Biochemist: The target is a NIPSNAP family protein from a Chloroflexota bacterium: MIYELRIYEAAPGKMPALHARFRDHTMRIFGNHGMEVVGFWTYAHGGWSDQLVYIMRFDSMEDRAAKWAAFAADEEWREVVTESQRDGSLTTRIRSDILAATDYSPMQ

The starting binder is a nanobody: QVQLVESGGGLVQVGGSLRLSCVVSGSVSNMIEMGWYRQAPGKRREMVADIFNSGSAFYAGSVKGRFTISRDNAKKTSYLQMNNVKPEDTGVYYCRLEALDDYWGQGTQVTVSS

Folding the sequences together gives this model.
Amino acid sequence: MIYELRIYEAAPGKMPALHARFRDHTMRIFGNHGMEVVGFWTYAHGGWSDQLVYIMRFDSMEDRAAKWAAFAADEEWREVVTESQRDGSLTTRIRSDILAATDYSPMQ
Amino acid sequence: QVQLVESGGGLVQVGGSLRLSCVVSGSVSNMIEMGWYRQAPGKRREMVADIFNSGSAFYAGSVKGRFTISRDNAKKTSYLQMNNVKPEDTGVYYCRLEALDDYWGQGTQVTVSS
């Protein structure tokens, strides 16, 4: 098991649209590709108010690569990206970190 | 607007070496991850190597120790050095970029001949 931490920095004024895209489209399409999300968060304190934080779980780097590639090529997803970003990108920056559990982690 | 152009593909003899290049053109920021994937006839496209903006690299088990991925962030280029190639390395090799969106090259053919 590996985990991927992703942090999206929304473009000015785009946080509601970013949330809507995940709520209305992205979560379902993730499910269609067997992509497991551990959770979504925003900062209650610390961080920045324009950041959306989420964690995904994959069996391996190869599993991750296959699933992201299939998701990126998904025709419904391509349409969602085009429509949601007619007035510019919803994000200005994306961070991706690959995490491995320590042997004492409750989540392995 | 954003385009990925692969080069360096072709015919290579078993045990030989080949170097693939992928140049990103157009306006792009936040180039998080660049990768190489391959597809043999009748098979699914599979990861070969990935490299993150930190320089951390990951490899498919079938190529580990034989292939090396690298990137030059200033030139917006990734490289795949293929050493000691085997017949099973034959296929179309695709460059991938994750930035704010995902981008793919058109692919370049690598054929390993005996």

How does it sit?

Structural biologist: Numbering each chain sequentially, the binder's Asn30, Ile32 and Leu100 gather around the target's strand residue Ile94. Its Tyr37, Met47 and Phe58 lie against the target helix carrying Met61, Glu62 and Ala65, while its Glu33 pairs with the target's Arg64. All structures and binding outcomes here are computed, not measured.

Biochemist: What does the opening round's change, L100Q in CDR3, do?

Structural biologist: It is predicted to weaken binding. Leucine rests against the target's Thr92, Arg93 and Ile94. Glutamine keeps only Thr92 and adds a backbone hydrogen bond to Thr91, apparently a poor exchange for nonpolar packing.

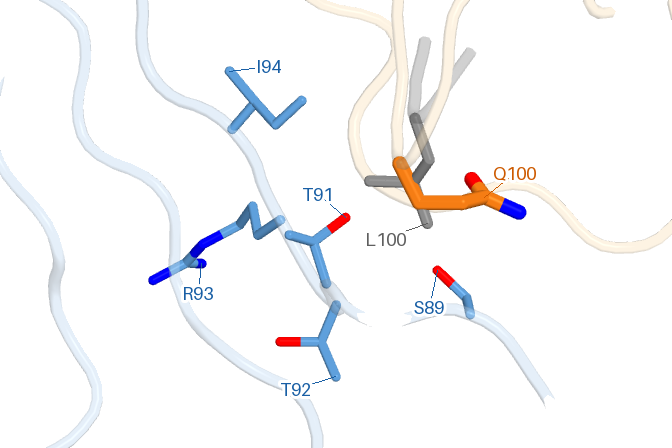
L100Q near the target's Thr91 to Ile94, with the old side chain gray, the new one orange and target residues blue. Only one of the repeated predictions is pictured each time, with dashes for its possible hydrogen bonds; only those that persist from model to model count as bonds in the text.

Biochemist: And N30D, in CDR1?

Structural biologist: Predicted binding weakens. Asparagine packs against the target's Arg93 and Ile94 and hydrogen-bonds to the Ile94 backbone, whereas aspartate only grazes both. A neutral amide, able to donate a hydrogen bond, may suit this strand better.

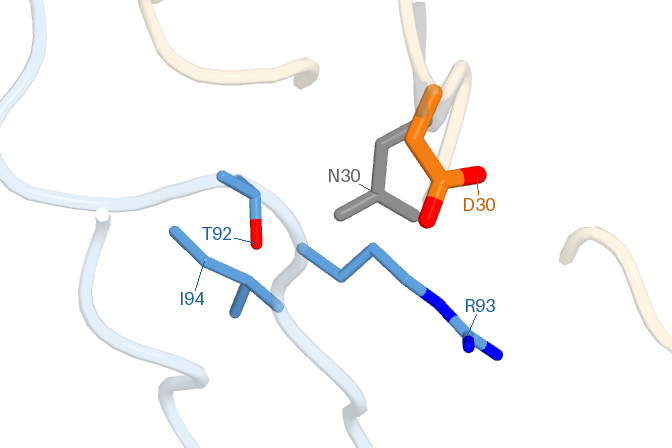
N30D beside the target's Arg93 and Ile94.

Biochemist: What about I32Y, in the same loop?

Structural biologist: That is predicted to strengthen binding. Isoleucine contacts only the target's Ile94; tyrosine keeps that, reaches Ser96 and hydrogen-bonds to Arg6. The binder's Glu98 loses its salt bridge to Arg6, but the ring and hydroxyl seem to outweigh this. The parent sequence now carries I32Y.

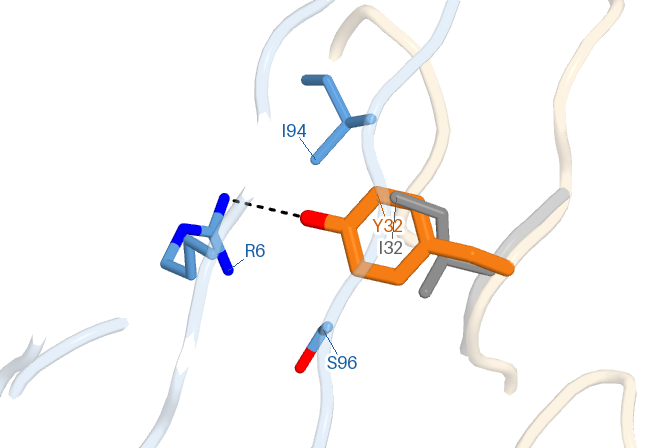
I32Y with the target's Arg6, Ile94 and Ser96.

Biochemist: How does F58Y, in CDR2, fare?

Structural biologist: It is predicted to weaken binding sharply. In the parent, phenylalanine lies against the target's Met61 and Ile98. Those nonpolar neighbors may disfavor a hydroxyl, though the variant yields no reliable complex to inspect.

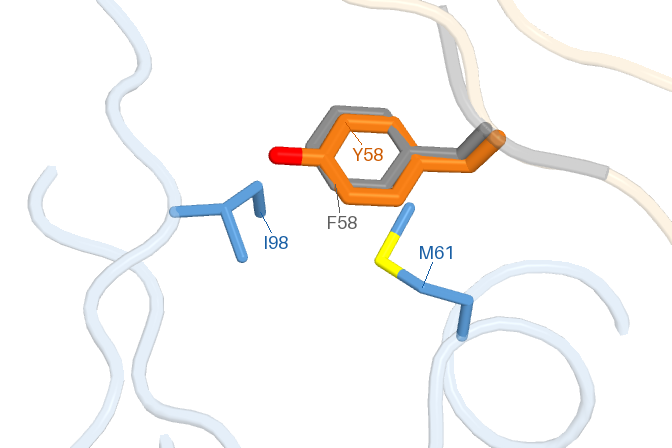
F58Y near the target's Met61 and Ile98.

Biochemist: And D102I, in CDR3?

Structural biologist: Binding is predicted to weaken greatly. Aspartate sits against the target's Ala72, and with isoleucine the binder cannot be placed with confidence. That modest contact doesn't explain so large a loss.

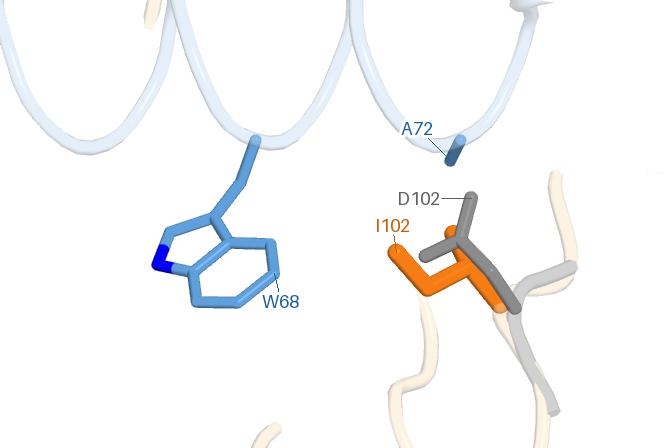
D102I near the target's Trp68 and Ala72.

Biochemist: What happens with D50V, in CDR2?

Structural biologist: It is predicted to strengthen binding. Aspartate forms a salt bridge with the target's Arg64 in the parent, while valine merely brushes Met61, and the binder's Phe52 loses contact with Ser96. The contacts don't explain the gain; perhaps burying the charge costs more than the bridge repays. The parent sequence becomes I32Y+D50V.

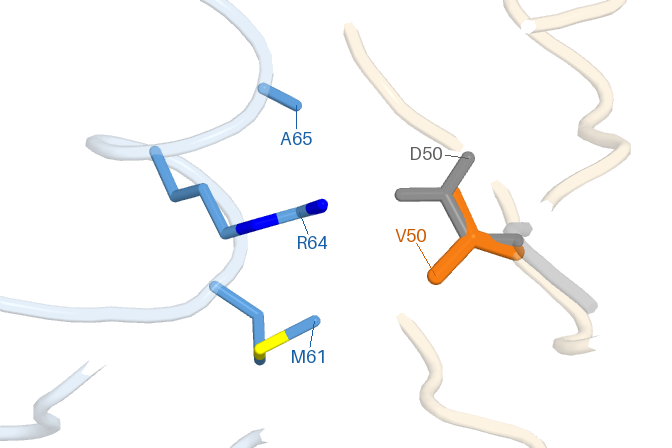
D50V beside the target's Met61, Arg64 and Ala65.

Biochemist: And A99K, in CDR3?

Structural biologist: The prediction is much weaker binding. Alanine only skims the target's Ile94, and lysine leaves the pose uncertain. A long, charged side chain might disturb the loop that presents the binder's Leu100.

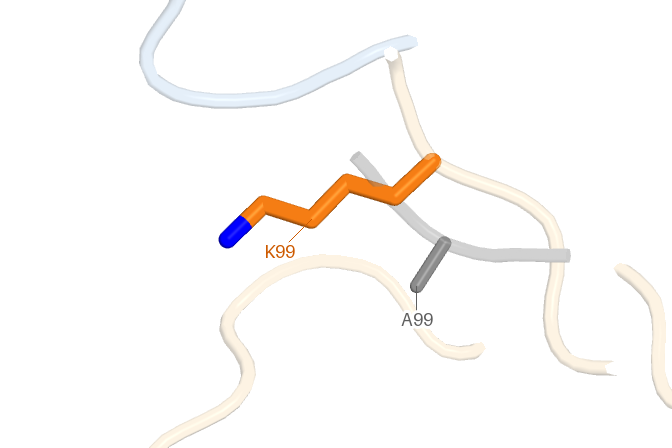
A99K, with no target residue close enough to draw.

Biochemist: What does N30D do in this parent?

Structural biologist: It is predicted to weaken binding considerably. Aspartate keeps the contact with the target's Arg93 and the hydrogen bond to the Ile94 backbone, but no longer packs against Ile94. That hardly explains the size of the drop, though both parents favor asparagine.

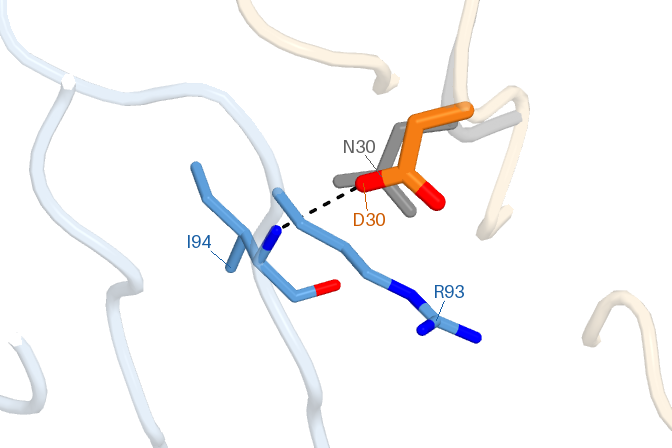
N30D with the target's Arg93 and Ile94.

Biochemist: How about Y32P?

Structural biologist: Predicted binding weakens steeply. Proline gives up the target's Arg6 and Ser96 and scarcely reaches Ile94. The binder's Asn30 also loses its hold on the strand, suggesting that proline distorts CDR1. The Glu98 salt bridge to the target's Arg6 returns without rescuing the design.

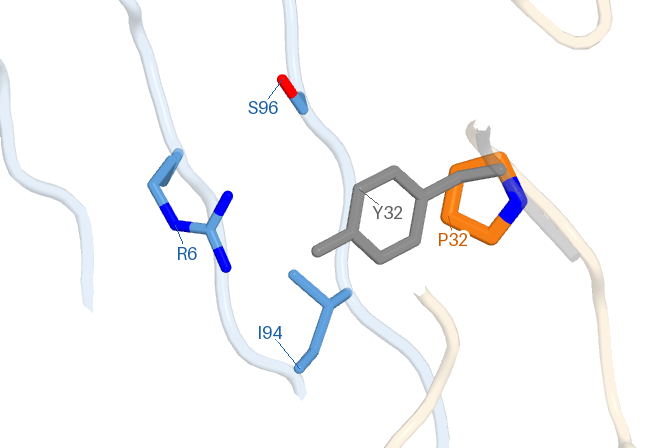
Y32P near the target's Arg6, Ile94 and Ser96.

Biochemist: And L100M?

Structural biologist: It is predicted to weaken binding greatly. Leucine's fit against the target's Thr92 to Ile94 gives way to an unreliable pose. Methionine is nonpolar too, so leucine's compact, branched shape probably matters.

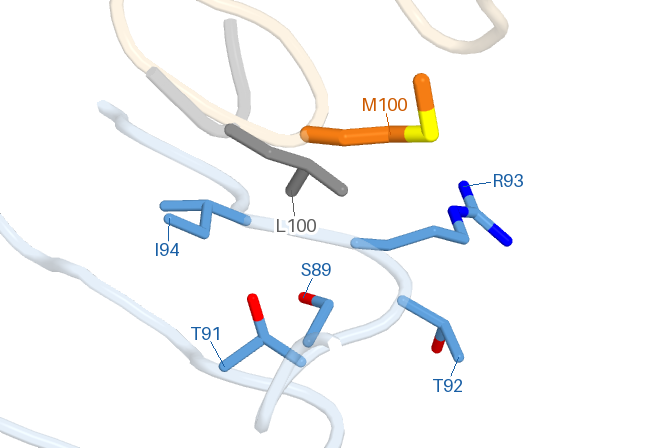
L100M beside the target's Thr92, Arg93 and Ile94.

Biochemist: What comes of F58W?

Structural biologist: Much weaker binding is predicted, with no dependable arrangement of the two proteins. Tryptophan is aromatic, but may be too bulky for phenylalanine's place against the target's Met61 and Ile98.

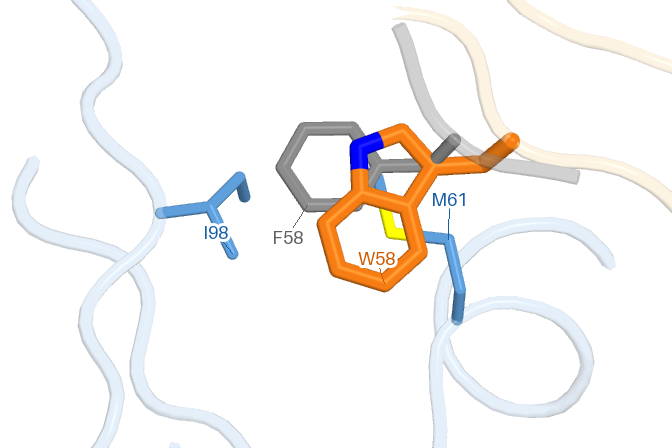
F58W with the target's Met61 and Ile98.

Biochemist: And next door, Y59D?

Structural biologist: It is predicted to leave binding about the same. Tyrosine and aspartate both just graze the target's Glu62, which may be why the position tolerates such different chemistry. The parent keeps tyrosine.

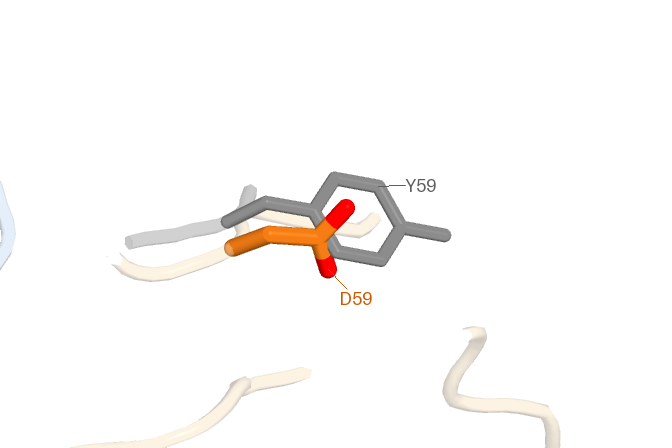
Y59D, with no target residue near enough to show.

Biochemist: How does F58Y fare with Val50 in place?

Structural biologist: It is predicted to weaken binding. Tyrosine retains the target's Met61 but loses Ile98, consistent with the hydroxyl fitting poorly on this nonpolar patch.

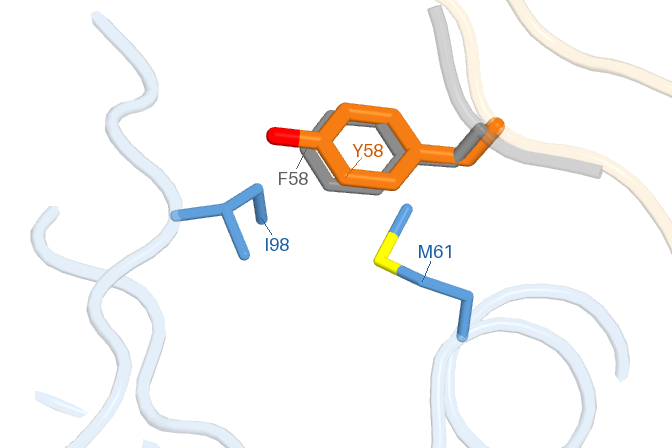
F58Y beside the target's Met61 and Ile98.

Biochemist: What about Y32G?

Structural biologist: Binding is predicted to weaken markedly. Glycine has no side chain to reach the target's Arg6, Ile94 or Ser96, and makes no lasting contact. Elsewhere, the binder's Phe58 and Arg96 let go of the target's Ile98 and Ala69, respectively. The binder's Glu98 again regains Arg6, seemingly a poor substitute for tyrosine.

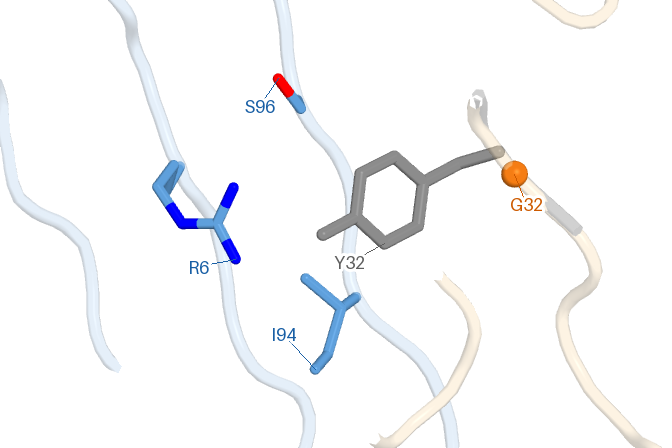
Y32G near the target's Arg6, Ile94 and Ser96.

Biochemist: And F58D?

Structural biologist: It is predicted to weaken binding severely, and no trustworthy pose emerges. A short, charged side chain probably cannot replace the ring against the target's Met61 and Ile98.

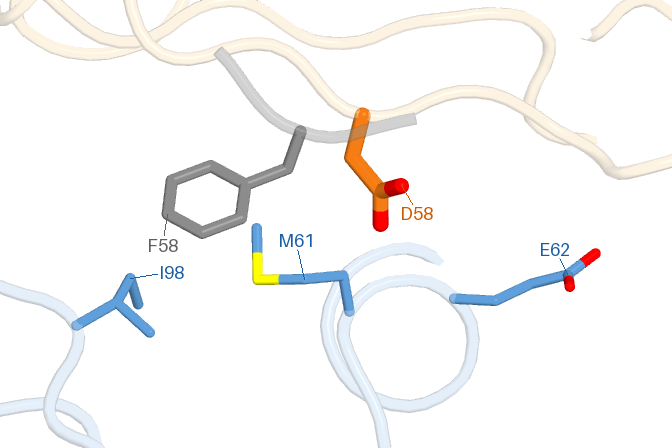
F58D with the target's Met61, Glu62 and Ile98.

Biochemist: What does L100E do?

Structural biologist: Predicted binding weakens substantially. Glutamate loses leucine's packing and only brushes the target's Thr91 and Ile94, while the binder's Asn30, Met47 and Phe58 each lose a contact. Although the target's Arg93 is positively charged, this spot appears to prefer nonpolar packing to an acid.

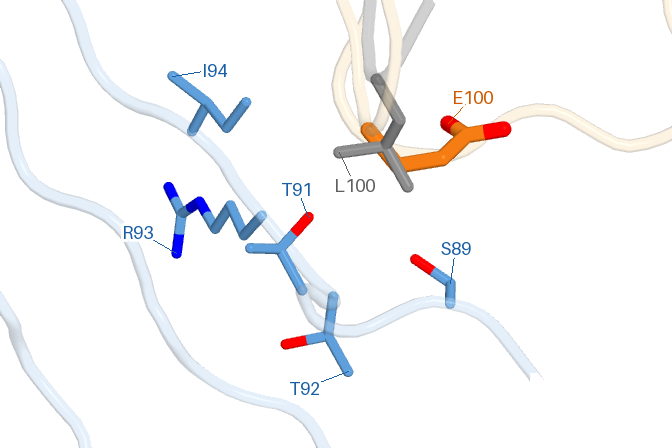
L100E near the target's Thr91, Arg93 and Ile94.

Biochemist: And F58M?

Structural biologist: It is predicted to weaken binding greatly, with no convincing placement of the binder. Methionine is nonpolar but flexible, so the target's Met61 and Ile98 seem to favor a flat, rigid ring of phenylalanine's size.

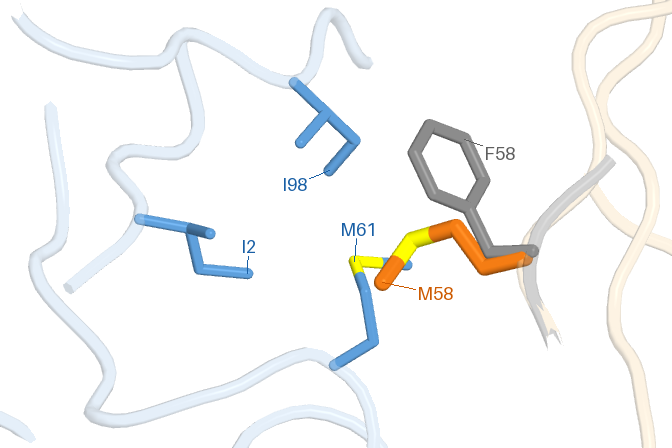
F58M laid onto the earlier design's pose, with the target's Met61 and Ile98.

Biochemist: Which design comes out best overall?

Structural biologist: I32Y+D50V, which has a confidently modelled interface and is predicted to bind far more strongly than the starting design.

Its sequence is: QVQLVESGGGLVQVGGSLRLSCVVSGSVSNMYEMGWYRQAPGKRREMVAVIFNSGSAFYAGSVKGRFTISRDNAKKTSYLQMNNVKPEDTGVYYCRLEALDDYWGQGTQVTVSS

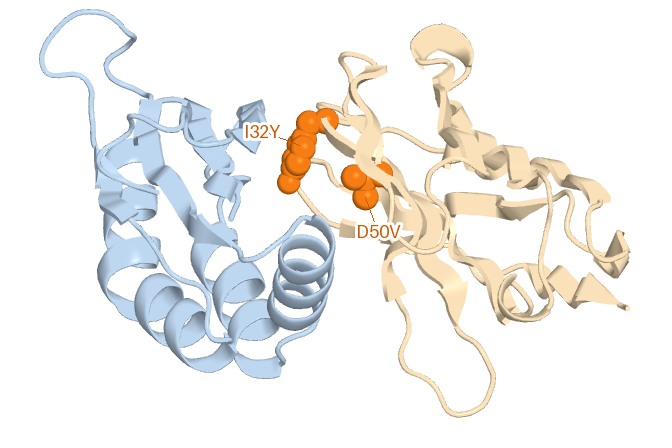
The final complex, with the target pale blue, the binder pale orange and the side chains that differ from the start as orange spheres.

Biochemist: So what does this target want from a binder?

Structural biologist: The predictions favor covering both its strands and its helix. Around the target's Ile94, they favor three binder residues: neutral Asn30 bonding to the backbone, branched Leu100 packing along the strand, and Tyr32 reaching on to Ser96 and Arg6. Against the target's Met61 and Ile98, they favor phenylalanine at binder position 58 over every replacement tried. At 50, small, nonpolar valine does better than aspartate, despite the lost salt bridge.

The binder's Glu33, Tyr37, Met47 and Arg96 also contact the helix, and its Phe52 meets the target's Ile98, but these positions are untested. Position 59 tolerates aspartate.

The predictions argue against acids at binder positions 30, 58 and 100, proline or glycine at 32, lysine at 99 and isoleucine at 102. At 58 and 100, even conservative replacements fare badly, so shape appears to matter as well as nonpolar character.